Swapping residues in a minibinder against a DUF2917 protein

Our target is the DUF2917 domain-containing protein from Andreprevotia.

Target sequence: MLNDQQHLNIPEQLQALPCGRVVVLPANAQVNVHAGLLWITDDGDQDIVLAAGNSHRGQGRMLAEALEPALFDVDRPDATPVAG

Starting minibinder: RSARRSATLDELLEALRRRDPEDWETFMSRGSRIEEAAARGDASEREVRRQMSSLMRDFAPVWREVAEEYLAQS

All the structures and outcomes here come from computer predictions, and none has been measured experimentally.

We begin with A3F/A7P/M52R. In the binder's opening loop, A3 has no steady contact and A7 makes a backbone hydrogen bond with target V49, while M52, in helix 3, grazes target W39. This candidate is predicted to boost binding greatly, and becomes the parent sequence, the one we build on and compare against. F3 lies across target N32, H34, G53, N54 and S55, and R52 rests on W39 and forms a salt bridge with target D47. P7 loses the V49 bond, but binder R4 gains backbone bonds to G53 and S55. Better anchoring probably explains the gain, though we cannot credit any one swap.

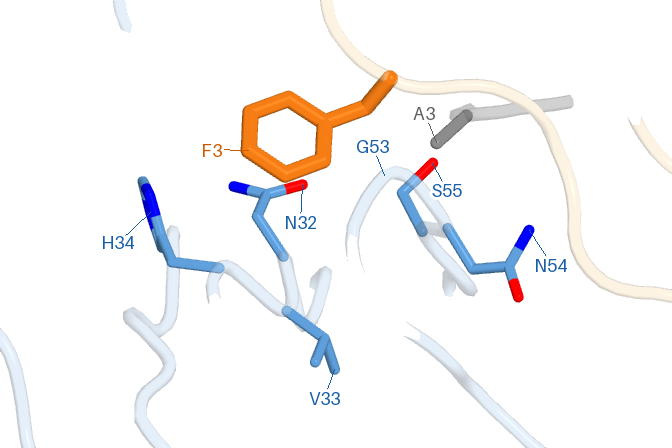
A3F by target N32, H34 and G53 to S55, with the old side chain gray, the new one orange and target residues blue. In every panel, a dashed line is a polar contact in that particular model; the discussion ignores those that don't recur across predictions.

Next comes R1Y/A60V/R64Q. Binder R1 has no stable partner; in helix 3, A60 sits against target L67 and E68, and R64 pairs with E68. Affinity is expected to be sharply reduced, and no reliable pose emerges. Glutamine gives up the charge pair, and valine may crowd a close fit.

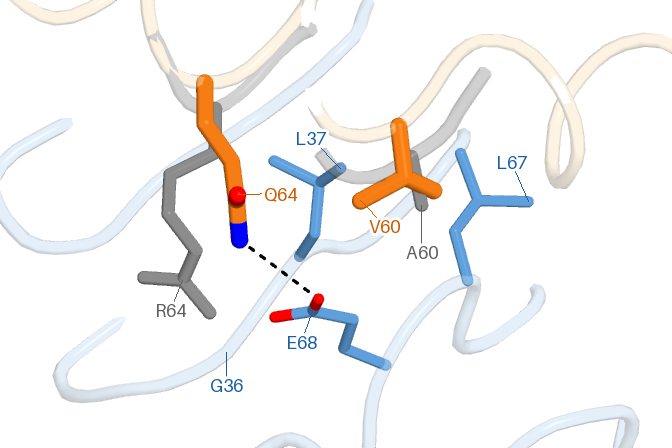
A60V/R64Q near target L67 and E68.

P7V/R52Y/R64M replaces a loop proline that brushes the target, along with the arginines paired with target D47 and E68. It is predicted to diminish binding severely. The model cannot place this binder with confidence, plausibly because both acids lose their positive partners.

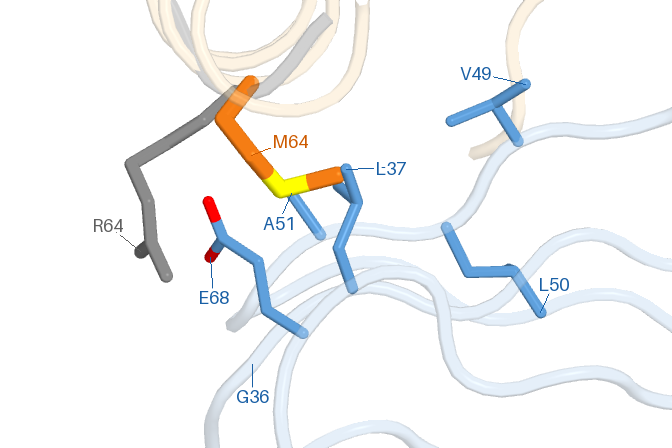
R64M overlaid on the parent pose, near target L37 and E68.

R57E changes a helix 3 arginine that leans on target L67. We expect this candidate to reduce affinity. The glutamate ends up close to target E65, so repulsion is the likely cause.

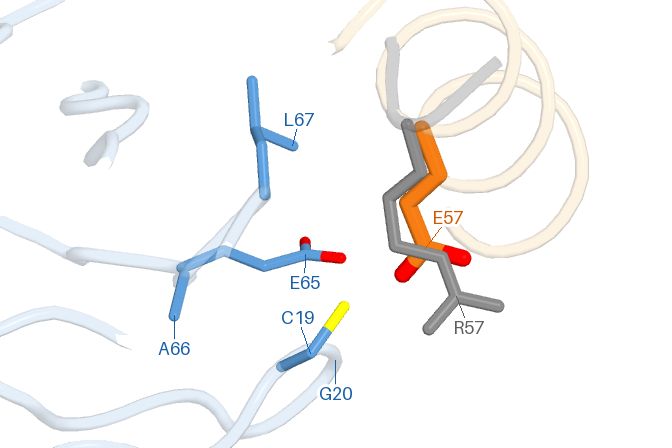
R57E near target E65 and L67.

Now take F3Y/L9M/L12K. F3 covers the target patch around H34; in helix 1, L9 touches target D47 and bonds to its backbone, and L12 rests on target V49. Predicted binding is greatly diminished, with no dependable pose. Lysine seems a poor neighbor for a nonpolar valine, although either other swap could contribute.

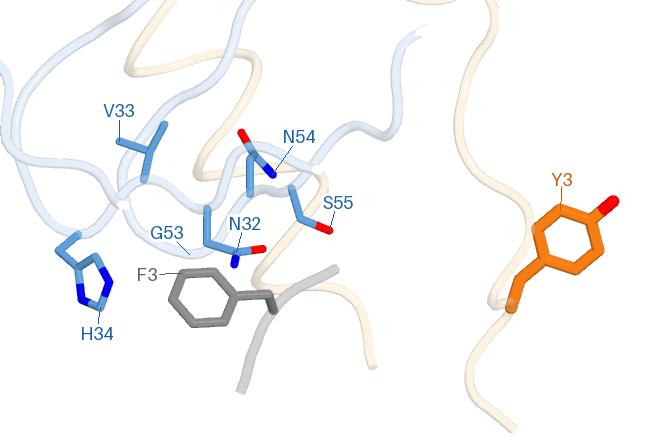
F3Y overlaid on the parent pose, by target N32, H34 and N54.

S53V alters a helix 3 serine that hydrogen bonds to target E65. This one swap is expected to reduce affinity drastically, and leaves the pose uncertain. Valine has no hydroxyl to offer, and its branched side chain may also crowd the acid.

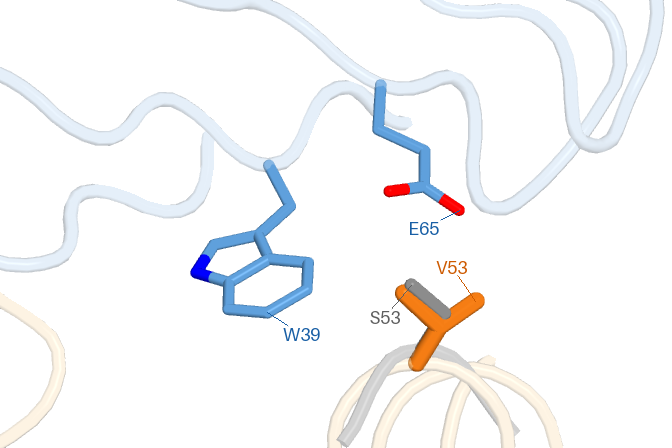
S53V near target W39 and E65.

In S2P/E35R, the loop serine only skims target G53, and the helix 2 glutamate has no steady target contact. The pair is predicted to boost binding, and we carry both swaps into the parent sequence. Neither new residue holds on to the target, so contacts do not explain the gain. Proline might stiffen the loop, or the added positive charge might suit an acidic target.

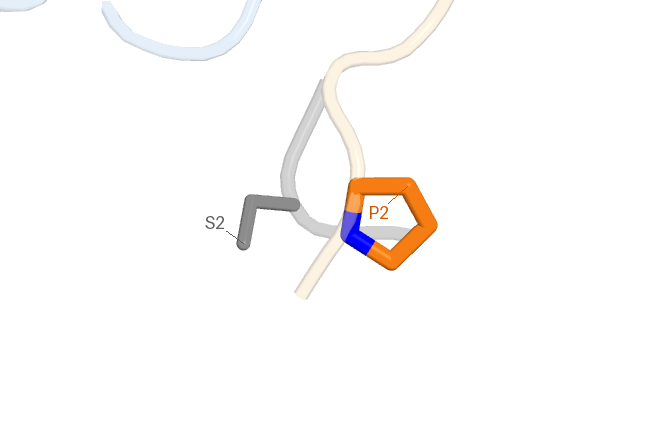
S2P, with no target residue close enough to show.

R33A shortens another helix 2 residue without a target partner. Expected affinity is essentially unchanged, so we keep the parent sequence. The alanine makes no contact either, which presumably explains the indifference.

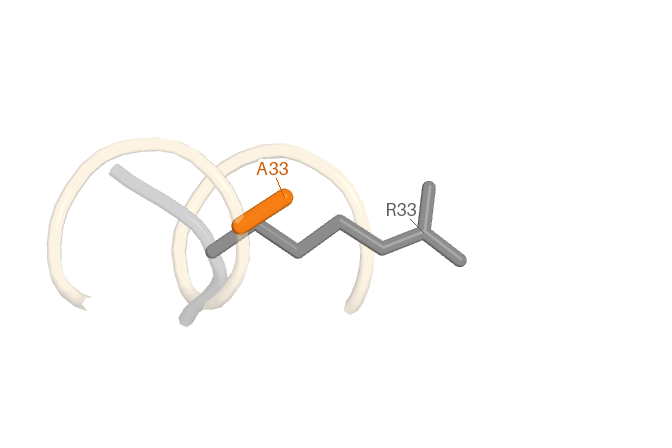
R33A, with no target residue nearby.

Back in the loop, consider S6D. The serine lies against target N54 and shares a backbone hydrogen bond with target S55. The swap is predicted to diminish binding substantially. Aspartate trades those contacts for target I48, L50 and H56, hydrogen bonding to the histidine. The loop seems to shift, and a charge beside nonpolar side chains may be costly.

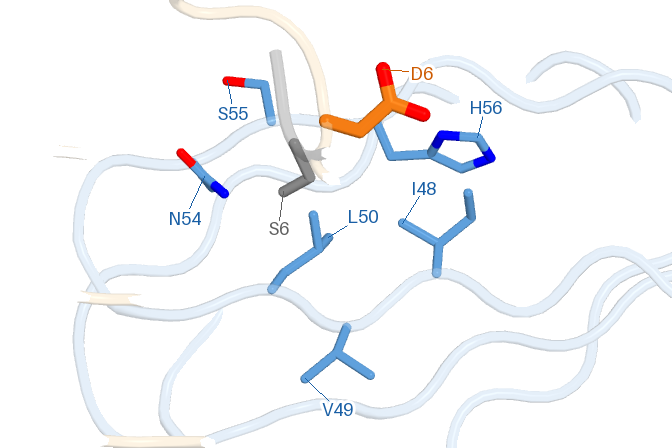
S6D among target I48, L50 and H56.

R5S/A67F involves two light contacts: loop R5 with target N54 and S55, and helix 3 A67 with target A51 and N54. Together the swaps are expected to reduce affinity. Yet S5 keeps its light touch, and F67 spreads over target L37, V49, L50, A51 and N54. The contacts leave this loss unexplained; a larger interface need not be a better one.

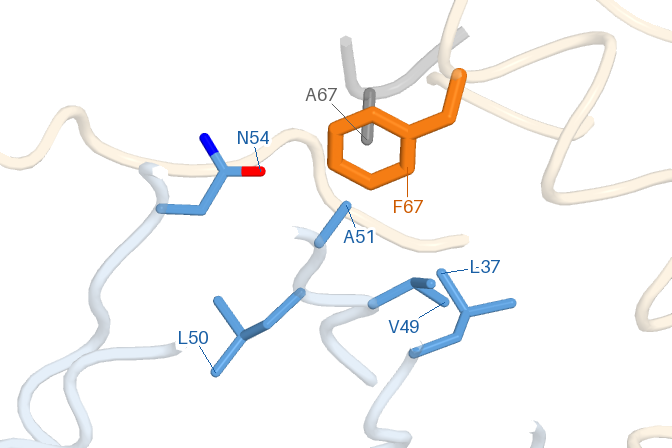
A67F by target L37, V49 and A51.

Then we have F3H/P7L/R52M. F3 covers the target's H34 patch, P7 grazes target I48 and V49, and R52 lies on target W39. A large drop in binding is predicted. L7 makes a backbone bond to V49, but H3 has no steady contact, M52 only skims W39, and binder S6 lets go of target N54 and S55. Those losses probably outweigh the new bond.

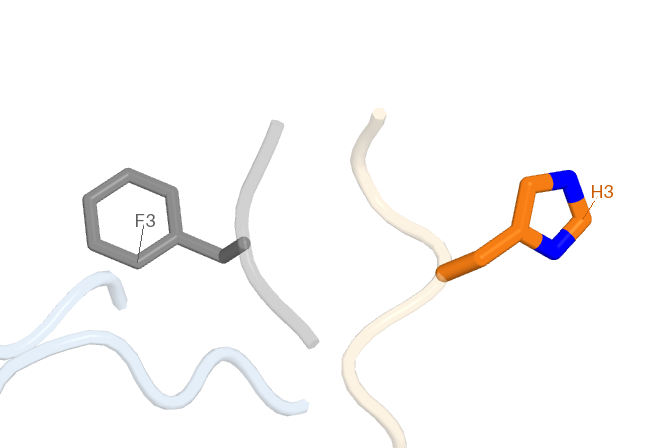
F3H with the old binder overlaid on the new pose, and no target residue close enough to show.

P7I/T8L replaces that same lightly touching proline and its neighbor, which rests on target I48. This candidate is expected to reduce affinity greatly. I7 bonds to the backbone of target V49 and L8 reaches target Q46 as well as I48, while binder S6 stops leaning on target N54. Perhaps the loop needs proline's rigidity, but the contacts alone hardly account for so large a loss.

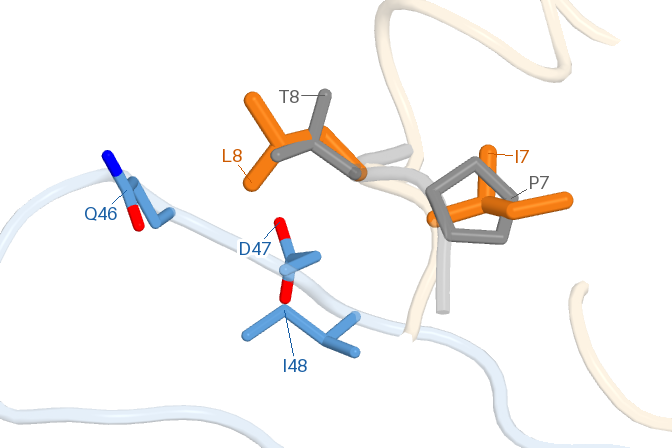
P7I/T8L near target Q46, D47 and I48.

With R4L/S53E, we change the loop residue bonded to the backbone of target G53 and S55, and the serine bonded to target E65. Binding is predicted to be heavily diminished, and no convincing pose appears. Leucine could in principle keep the backbone bonds, so suspicion falls on placing one glutamate against another.

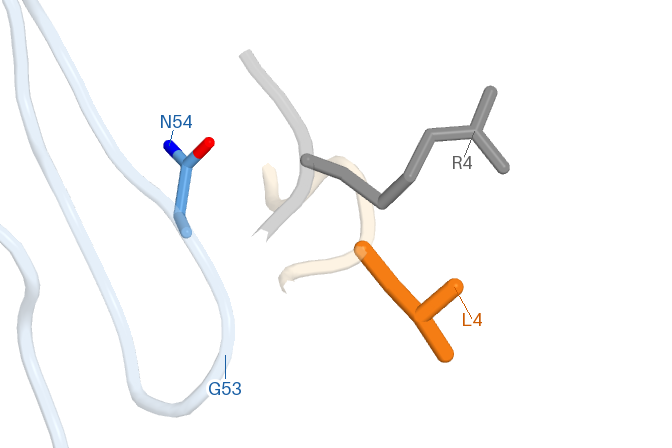
R4L beside target G53 and N54.

P61G removes a helix 3 proline that just brushes target E68. Predicted binding stays about level, and the parent sequence stands. Glycine brushes E68 too, suggesting that this position contributes little.

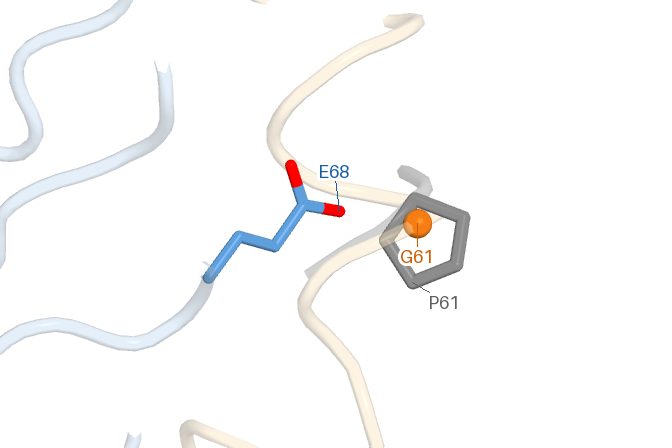
P61G near target E68.

F3N/P7E replaces the ring on the target's H34 patch and the proline beside target I48 and V49. We expect sharply reduced affinity, and the model finds no trustworthy pose. Asparagine offers much less surface than phenylalanine, and glutamate probably suits those nonpolar neighbors poorly.

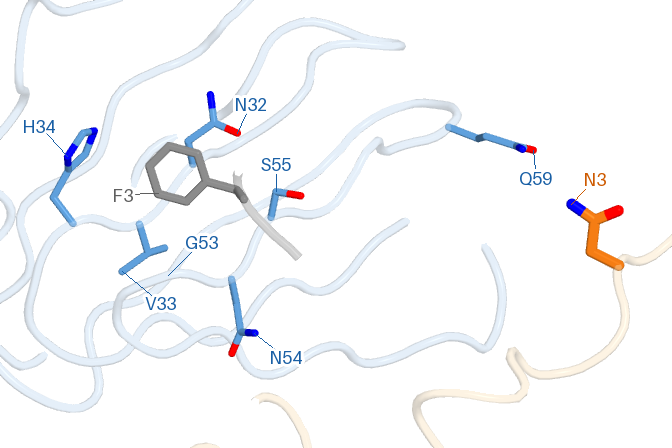
F3N overlaid on the parent pose, by target N32, H34 and N54.

Consider S6H/R49L/M56Y. Binder S6 holds target N54 and S55; in helix 3, R49 grazes target T41 and L63, and M56 lies on target W39 and L67. The combination is predicted to diminish binding greatly, leaving the placement unresolved. Rings at positions 6 and 56 may be too bulky, but we cannot separate the effects.

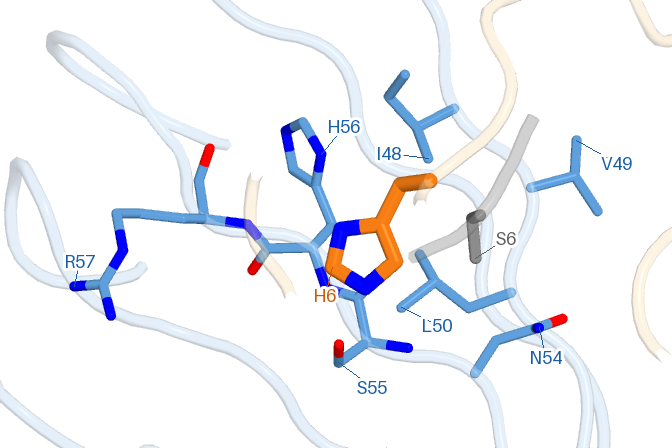
S6H overlaid on the parent pose, near target L50, N54 and S55.

S6A changes only the serine that touches target N54 and bonds to the backbone of S55. It is expected to enhance affinity, and joins the parent sequence. Alanine keeps both interactions and adds target L50, while binder P7 gains a backbone bond to target V49. A small nonpolar group likely lets the loop settle against the target, which also fits the poor showing of aspartate and histidine.

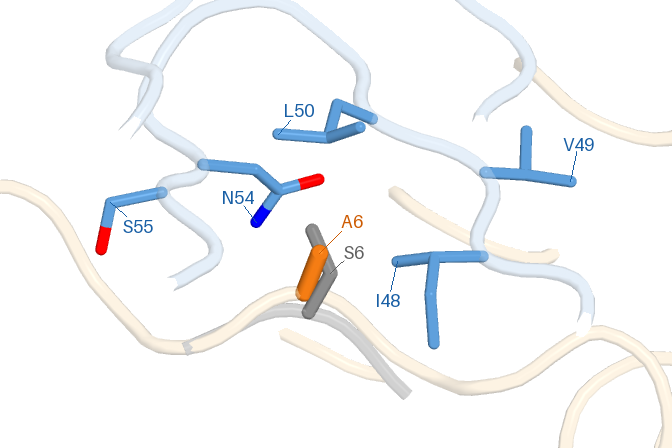
A6 from the S6A swap, near target L50, N54 and S55.

S74Q changes the binder's C-terminal residue, which has no steady target contact. No real change in affinity is expected, and we leave the swap out. Glutamine finds no partner either, so this end probably matters little.

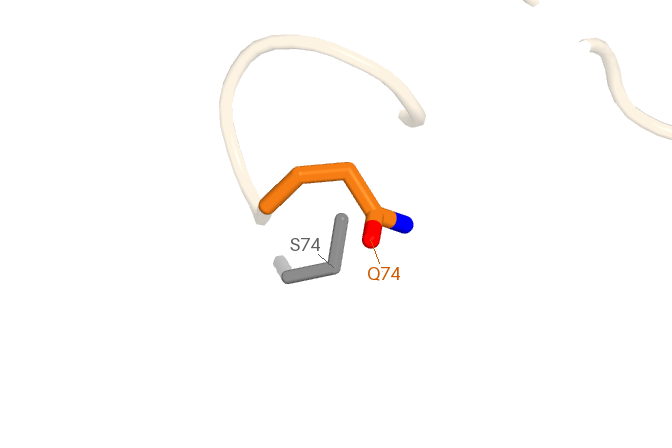
S74Q, with no target residue nearby.

The best design overall therefore carries S2P/A3F/S6A/A7P/E35R/M52R. It has a confidently modelled interface and is predicted to bind far better than the starting design.

Final sequence: RPFRRAPTLDELLEALRRRDPEDWETFMSRGSRIREAAARGDASEREVRRQRSSLMRDFAPVWREVAEEYLAQS

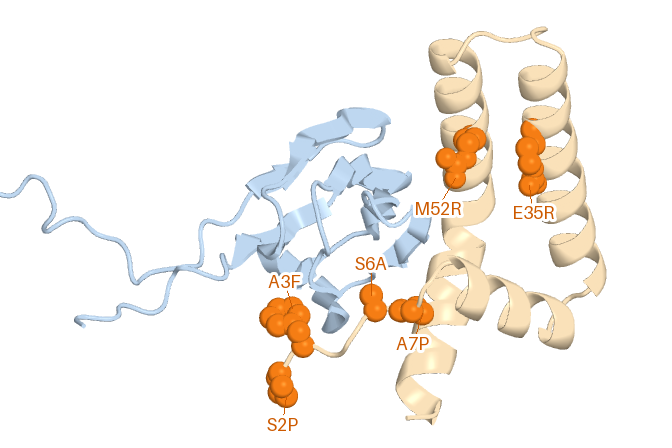
The final complex, with the target pale blue, the binder pale orange and side chains that differ from the start as orange spheres.

So what does this target want? The predictions favor a binder whose opening loop and start of helix 1 lie along the target's strands, with backbone hydrogen bonds from positions 4, 6, 7 and 9. They favor phenylalanine at 3, on the target's H34 patch, and a small nonpolar residue at 6, beside target L50. The best design also keeps proline at 7 and leucine at 12, by target V49, although swaps at 3, 7 and 12 were never tested alone.

On helix 3, the predictions favor positive and hydrogen-bonding side chains facing the target's acids: R52 for D47, R49, R57 and S53 for E65, and R64 for E68. Binder M56, A60 and W63 provide nonpolar cover over target W39, L67 and V49. The models argue against placing acids near target E65, losing the hydroxyl at binder position 53, putting charge or bulk at position 6, and adding large side chains merely to gain contact.